User: The target is the head-tail connector protein from Rhodobacterales.

Target sequence: MITLEEAKAHCRVTPEETEFDGEIQIALDAAVDHLRSINVDVAADPFPPALKQAVLMLVAHFFENKEAVTPEKVWFTPIGVDRLIAPYRGVSL

Starting antibody Fv, with heavy chain (HC) and light chain (LC) each numbered sequentially: VH: EVQLVESGGGLVQPGGSLRLSCAASGFTISSYEMNWVRQAPGKGLEWVSWISRKRRSTYYADSVKGRFTISRDNAKNSLSLQMNSLRDEDTAVYYCARLLRHPLEDEEDVWGQGTTVTVSS VL: DIQMTQSPSSVSASVGDRVTITCRASQGIILFLAWYQQKPGKAPKFLIYAASKLQSGVPSRFSGSGSGTDFTLTISSLQPEDFATYYCLQDYSLAYTFGGGTKVEIK

Predicted starting complex, target first:
Amino acid sequence: MITLEEAKAHCRVTPEETEFDGEIQIALDAAVDHLRSINVDVAADPFPPALKQAVLMLVAHFFENKEAVTPEKVWFTPIGVDRLIAPYRGVSL
Amino acid sequence: EVQLVESGGGLVQPGGSLRLSCAASGFTISSYEMNWVRQAPGKGLEWVSWISRKRRSTYYADSVKGRFTISRDNAKNSLSLQMNSLRDEDTAVYYCARLLRHPLEDEEDVWGQGTTVTVSS
Amino acid sequence: DIQMTQSPSSVSASVGDRVTITCRASQGIILFLAWYQQKPGKAPKFLIYAASKLQSGVPSRFSGSGSGTDFTLTISSLQPEDFATYYCLQDYSLAYTFGGGTKVEIK
Repeated sequence: MITLEEAKAHCRVTPEETEFDGEIQIALDAAVDHLRSINVDVAADPFPPALKQAVLMLVAHFFENKEAVTPEKVWFTPIGVDRLIAPYRGVSL
Repeated sequence: EVQLVESGGGLVQPGGSLRLSCAASGFTISSYEMNWVRQAPGKGLEWVSWISRKRRSTYYADSVKGRFTISRDNAKNSLSLQMNSLRDEDTAVYYCARLLRHPLEDEEDVWGQGTTVTVSS
Repeated sequence: DIQMTQSPSSVSASVGDRVTITCRASQGIILFLAWYQQKPGKAPKFLIYAASKLQSGVPSRFSGSGSGTDFTLTISSLQPEDFATYYCLQDYSLAYTFGGGTKVEIK
């Protein structure tokens, strides 16, 4: 899965800047929730590299755009993220 | 229409200083992470430094850490690189660049034409 | 820093040939690998992001593959305009790292 340290690097936050740890963890949880909300299997094992990359891209996106940290804003899914997750989206029921 | 134009290159002696500038047009420089990338004659590309959008965090390649300082002037829509304690190995073409770290939309890299820095004794 | 080892350093090929360039990262970088093309006297041109995704306007003869540590750029049918130097770039860590470059020469 994705570590806090990985998420911090993609948010352009250095290891010494621990004041953002809580905020980045929230963004990480929101990224996973977002994928789940659009029918991506986030419990897959092993976790596909494309999904790992999508999570890291979403974490950085949410951290830089604090108003976008909600799971209901699916229209904020960047096209680069959509391209990575497309093969892993499930059928909506 | 989106452009980056570098200036300030030249000849300098080892131990000297030089300040590079990069003027941006067609976009707001403070909305993007900005980078310096260099290329020594006949050699490959080497990333030098970035400055983050909005937060002004900076990061440097080990080869320049402590000697170079990246900065941004939002009023002039420009990026700068202050280079101190220059060495022969700093001789290169220096590019100002808006690199796509995460191509989230149909955005493109933007590179300047480069400015040449020559460090010789 | 993550070291990127690119091979070969140069290749000579004829128009129509398939050219394969490899890039190896010193640690896992998932899919955070980009490919750039640079012609003499010009700034680099972005070709591929996320290891395999073609940038808009890039000819379909270019393709990328790989994940983790081992990545490949393939030109399926070399054209005269493809004479250039190619670089991989990891954008996984705080410090960007380019590979050493591969010069493609047309016979």

Every structure and binding outcome here is computed, not measured. What does LC L94Y do?

Reply: It is predicted to be neutral. Leucine touches target A9, and its backbone hydrogen-bonds to R12. Tyrosine keeps both contacts, extends along target V13, T14 and P15, and bonds to the V13 backbone, without evident benefit. The starting design remains the parent sequence.

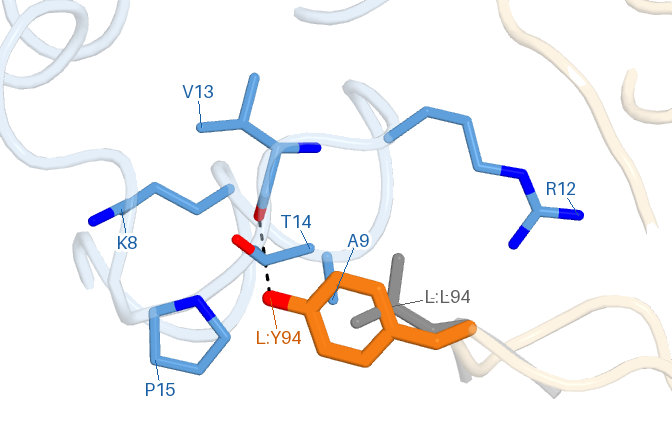
LC L94Y near target A9 and R12 to P15, with the old side chain gray, the new one orange and target residues blue. In every panel, a dashed line is a polar contact in that particular model; only those that persist from model to model count as bonds in the text.

User: What about LC Y92R?

Reply: Predicted binding is much weaker. Tyrosine rests against target E6 and hydrogen-bonds to it. Arginine could in principle pair with that glutamate, but the variant cannot be placed reliably on the target, so the cause is uncertain. Tyrosine stays.

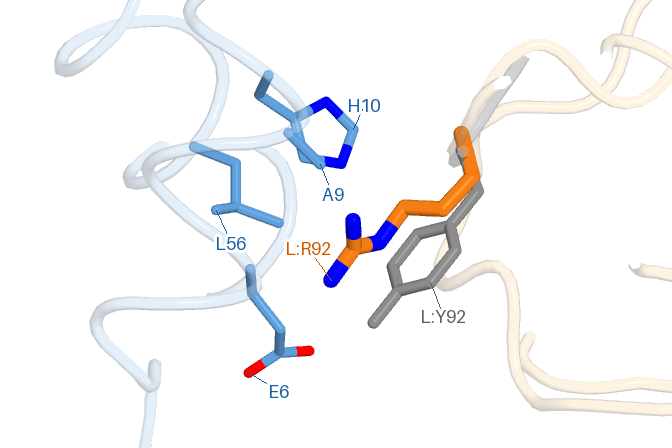
LC Y92R overlaid on the earlier pose, near target E6, H10 and L56.

User: And LC F32S?

Reply: This replacement is predicted to improve binding and enters the parent sequence. Phenylalanine lies against target H10, Q53 and L56. Serine gives up that packing but keeps the backbone hydrogen bond to Q53 and adds one through its side chain. LC L31, Y49 and K53 gain contacts with target Q53, G80 and R83, respectively, while HC L104 loses those with M57 and I79. A small polar residue may let the light chain settle better against these helices.

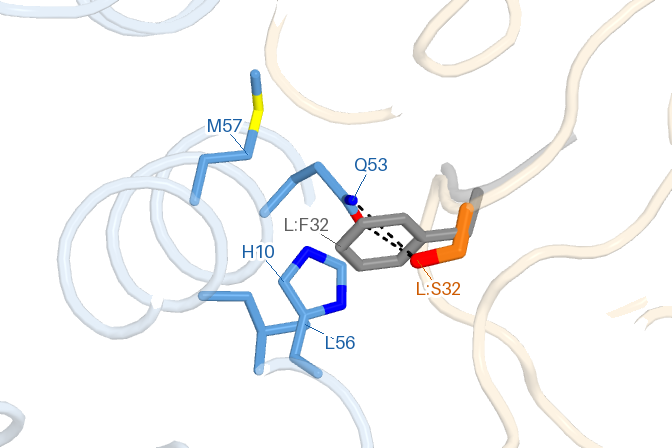
LC F32S beside target H10, Q53, L56 and M57.

User: How does HC R56E fare?

Reply: Predicted binding is about the same, so arginine stays. Neither residue touches the target steadily, which probably explains why reversing the charge is tolerated despite shifting contacts elsewhere.

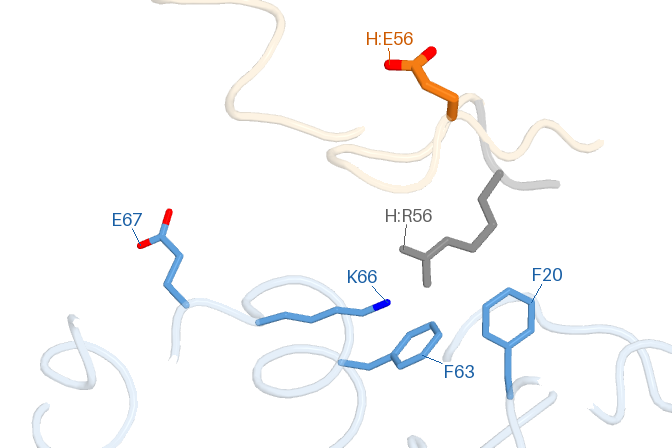
HC R56E with target F20, F63, K66 and E67.

User: What happens with LC Y96Q?

Reply: The predicted effect is neutral, and the variant is set aside. Tyrosine lies against target R12 and hydrogen-bonds to it, whereas glutamine hardly reaches it. The other binder residues around R12 may make this contact dispensable.

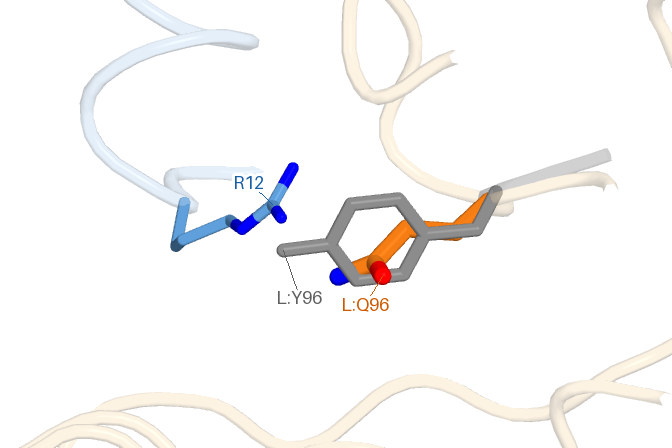
LC Y96Q beside target R12.

User: And HC E105W?

Reply: It is predicted to leave binding essentially unchanged. Glutamate only grazes target I79. Tryptophan lies against H61 and P78, and HC L104 regains contacts, but the added packing brings no clear advantage. The parent sequence stands.

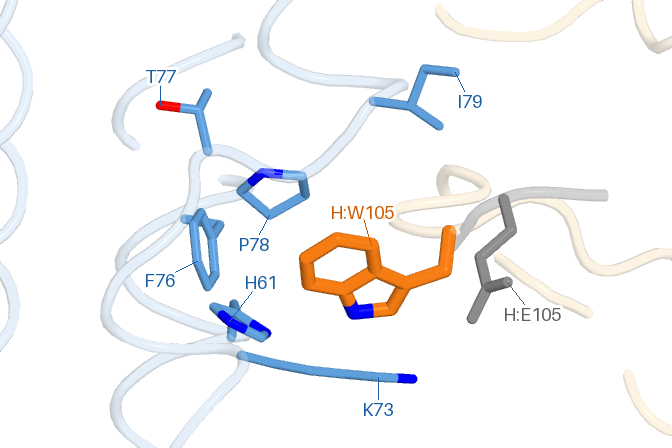
HC E105W near target H61, P78 and I79.

User: What does HC W50D/R56L do?

Reply: The pair is predicted to be neutral and is not kept. At HC 50, a salt bridge to target R12 replaces aromatic packing, plausibly an even trade, since both suit arginine. HC 56 still has no steady partner.

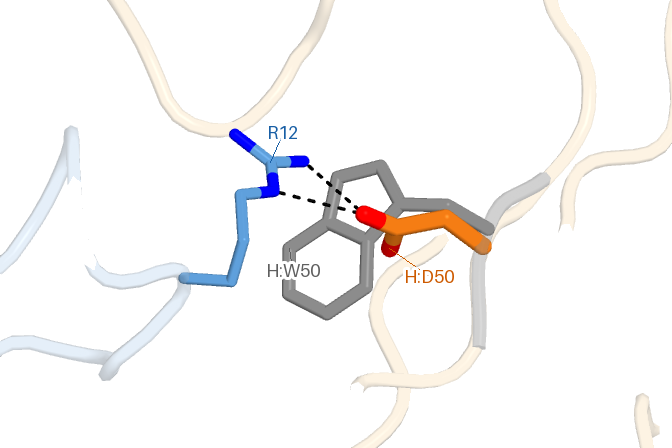
HC W50D beside target R12.

User: How about HC H102Y?

Reply: Predicted binding hardly changes, so histidine stays. It touches target M57, A60 and P78, while tyrosine touches M57 and H61. New backbone bonds to target H10, I79 and G80 may offset the contacts that HC E33 and R101 lose around H10 and R12.

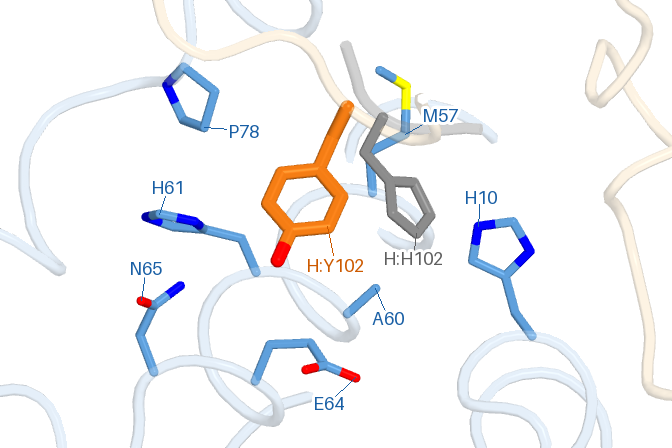
HC H102Y among target M57, A60, H61 and P78.

User: And HC K54N/LC Y92H?

Reply: The predicted effect is neutral, and neither is adopted. HC 54 only brushes target E67 either way. At LC 92, histidine trades tyrosine's contacts with target E6 for a hydrogen bond to H10. The E6 bond thus seems replaceable, and the contrast with arginine may reflect a preference for a ring.

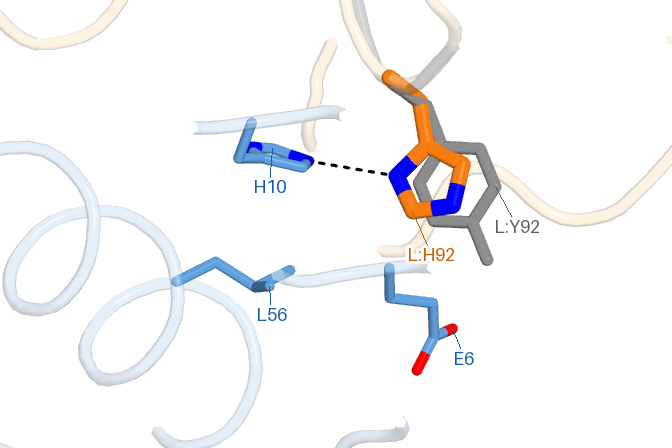
LC Y92H near target E6, H10 and L56.

User: What about HC H102A?

Reply: It is predicted to be neutral, leaving the parent sequence as it is. Alanine loses target A60 but still reaches M57 and P78, suggesting that this position needs little bulk.

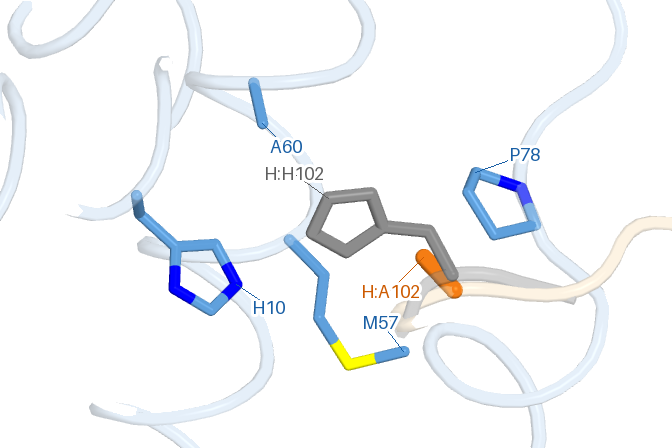
HC H102A near target M57, A60 and P78.

User: How does LC S93P/L94N fare?

Reply: It is predicted to impair binding severely and is dropped. Proline loses serine's backbone hydrogen bond to target R12. Asparagine makes such a bond but gives up leucine's packing against A9, R12 and T14. The HC E33 salt bridge to R12 and the LC Y92 bond to E6 also disappear. The loop may fit less well, though neither replacement can be blamed alone.

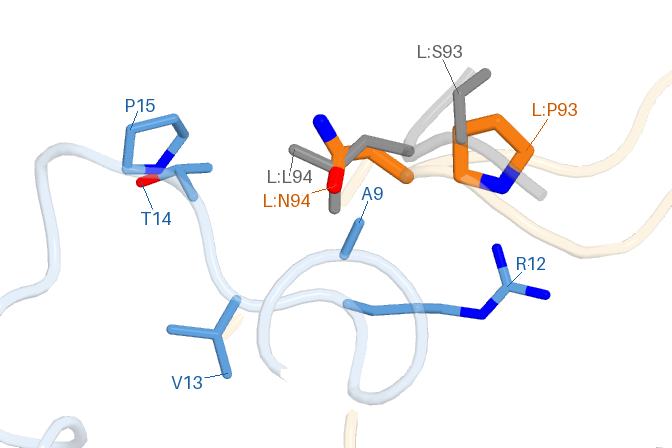
LC S93P/L94N beside target A9, R12 and T14.

User: And LC K53L?

Reply: Predicted binding is much stronger, and this variant becomes the parent sequence. Lysine touches target R83 and L84; leucine keeps both and adds G80. Removing a positive charge beside R83 while offering a nonpolar surface to this helix probably explains the gain, even though HC R101 and LC Y49 lose hydrogen bonds to target H10 and R83, respectively.

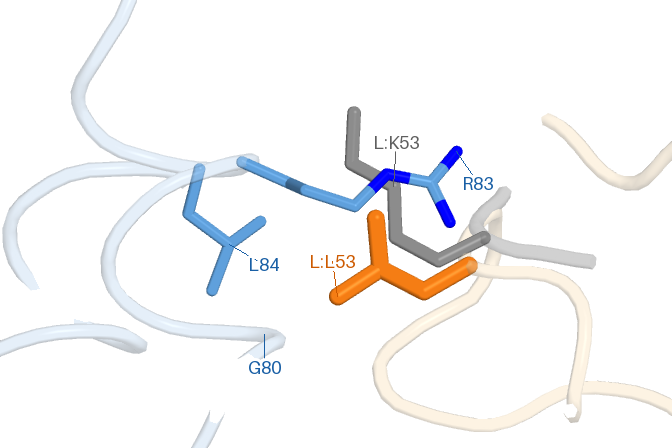
LC K53L beside target G80, R83 and L84.

User: What does HC H102D/E105I do?

Reply: The pair is predicted to be beneficial, and both join the parent sequence. Aspartate keeps contact with target M57 and P78, loses A60 and gains a hydrogen bond to H10. Isoleucine only skims I79, which glutamate rests against in the parent sequence. Some polar contacts with target E64 and G80 also go. The H10 bond is a plausible contributor, but neither replacement is tested alone.

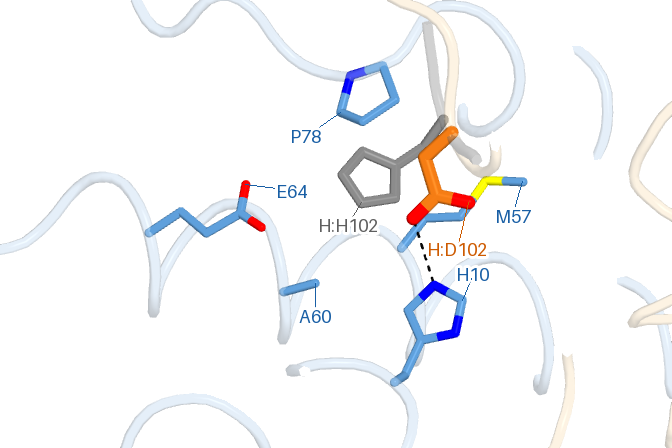
HC H102D near target H10, M57 and P78.

User: What about HC P103H/LC L31Y?

Reply: The predicted effect is strongly negative, so both are discarded. Histidine reaches target A60, H61 and E64, hydrogen-bonding to E64, but loses proline's backbone bond to I79. Tyrosine keeps leucine's contacts and adds target L84. Elsewhere, HC R53 loses its salt bridge to E64, and HC D102 leaves P78. Proline may hold the heavy-chain loop in a useful shape, or tyrosine may be too bulky; the pair cannot separate these explanations.

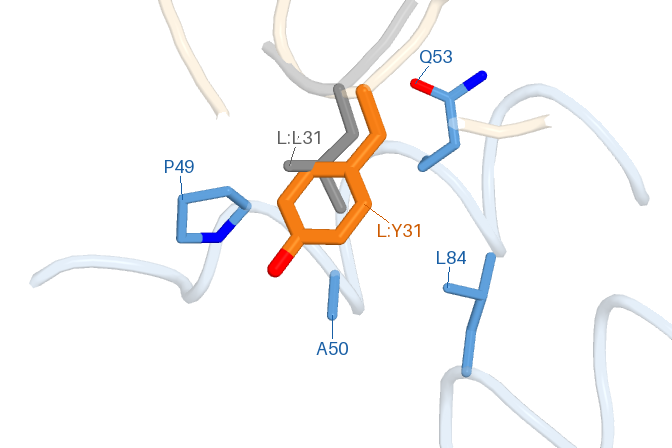
LC L31Y near target P49, A50, Q53 and L84.

User: And HC S57K?

Reply: It is predicted to impair binding, so serine stays. Its hydrogen bond to target E17 becomes a salt bridge with lysine. However, HC R53 loses its salt bridge to E64 and HC R55 its bond to the R12 backbone, though both find other contacts. The longer, charged side chain may unsettle this already basic loop.

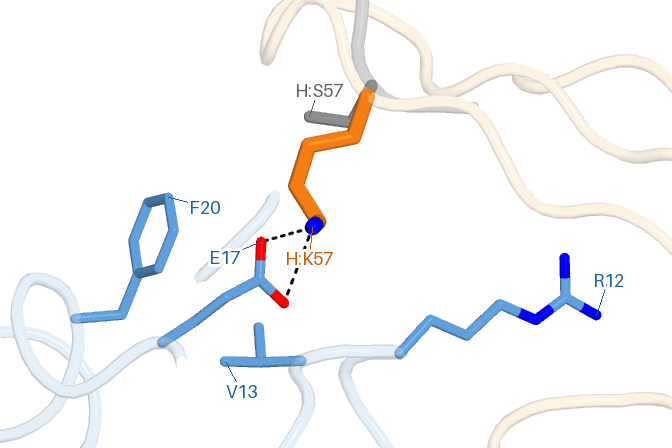
HC S57K near target R12, E17 and F20, with the old binder overlaid on the new pose.

User: What does LC L94Y do in the current parent sequence?

Reply: Here it is predicted to be deleterious, and leucine stays. Tyrosine again spreads along target V13 to P15, but now loses the packing and backbone bond with R12. That bond survives in the earlier, neutral variant, which may explain the difference.

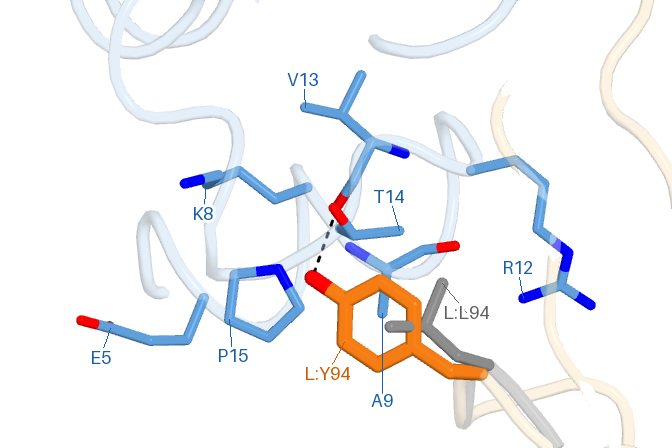
LC L94Y near target K8, A9 and R12 to P15.

User: Which design is best overall, and what does this target want?

Reply: The best carries LC F32S/K53L and HC H102D/E105I, with much stronger predicted binding than the start.

Its sequence: VH: EVQLVESGGGLVQPGGSLRLSCAASGFTISSYEMNWVRQAPGKGLEWVSWISRKRRSTYYADSVKGRFTISRDNAKNSLSLQMNSLRDEDTAVYYCARLLRDPLIDEEDVWGQGTTVTVSS VL: DIQMTQSPSSVSASVGDRVTITCRASQGIILSLAWYQQKPGKAPKFLIYAASLLQSGVPSRFSGSGSGTDFTLTISSLQPEDFATYYCLQDYSLAYTFGGGTKVEIK

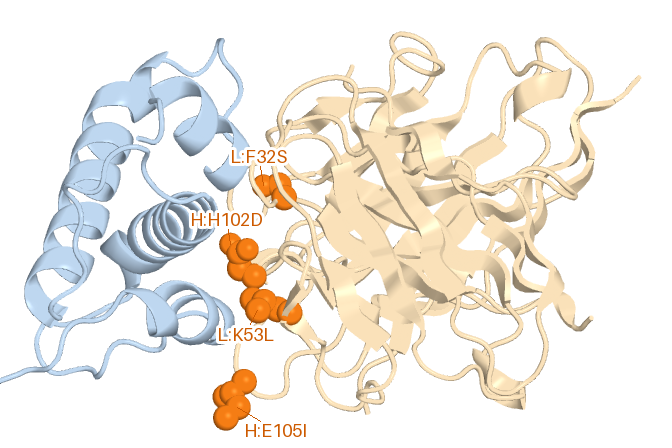
The final complex, with the target pale blue, the binder pale orange and side chains that differ from the start as orange spheres.

The predictions favor a small polar residue at LC 32 for target Q53 and a nonpolar one at LC 53 against target G80, R83 and L84. They also favor aspartate at HC 102, bonding to target H10, together with isoleucine at HC 105.

Much of the remaining modelled interface surrounds target R12, with acidic HC E33, aromatic HC W50 and the backbone of LC S93 and L94. LC I30 and L31 offer nonpolar surfaces to target P49, HC R53 pairs with E64, the small HC S57 bonds to E17, and the HC P103 backbone meets I79.

The predictions argue against arginine at LC 92, lysine at HC 57, tyrosine at LC 94, and the pairs LC S93P/L94N and HC P103H/LC L31Y. They give little reward for enlarging a side chain just to reach more of the target, especially when existing backbone hydrogen bonds are lost.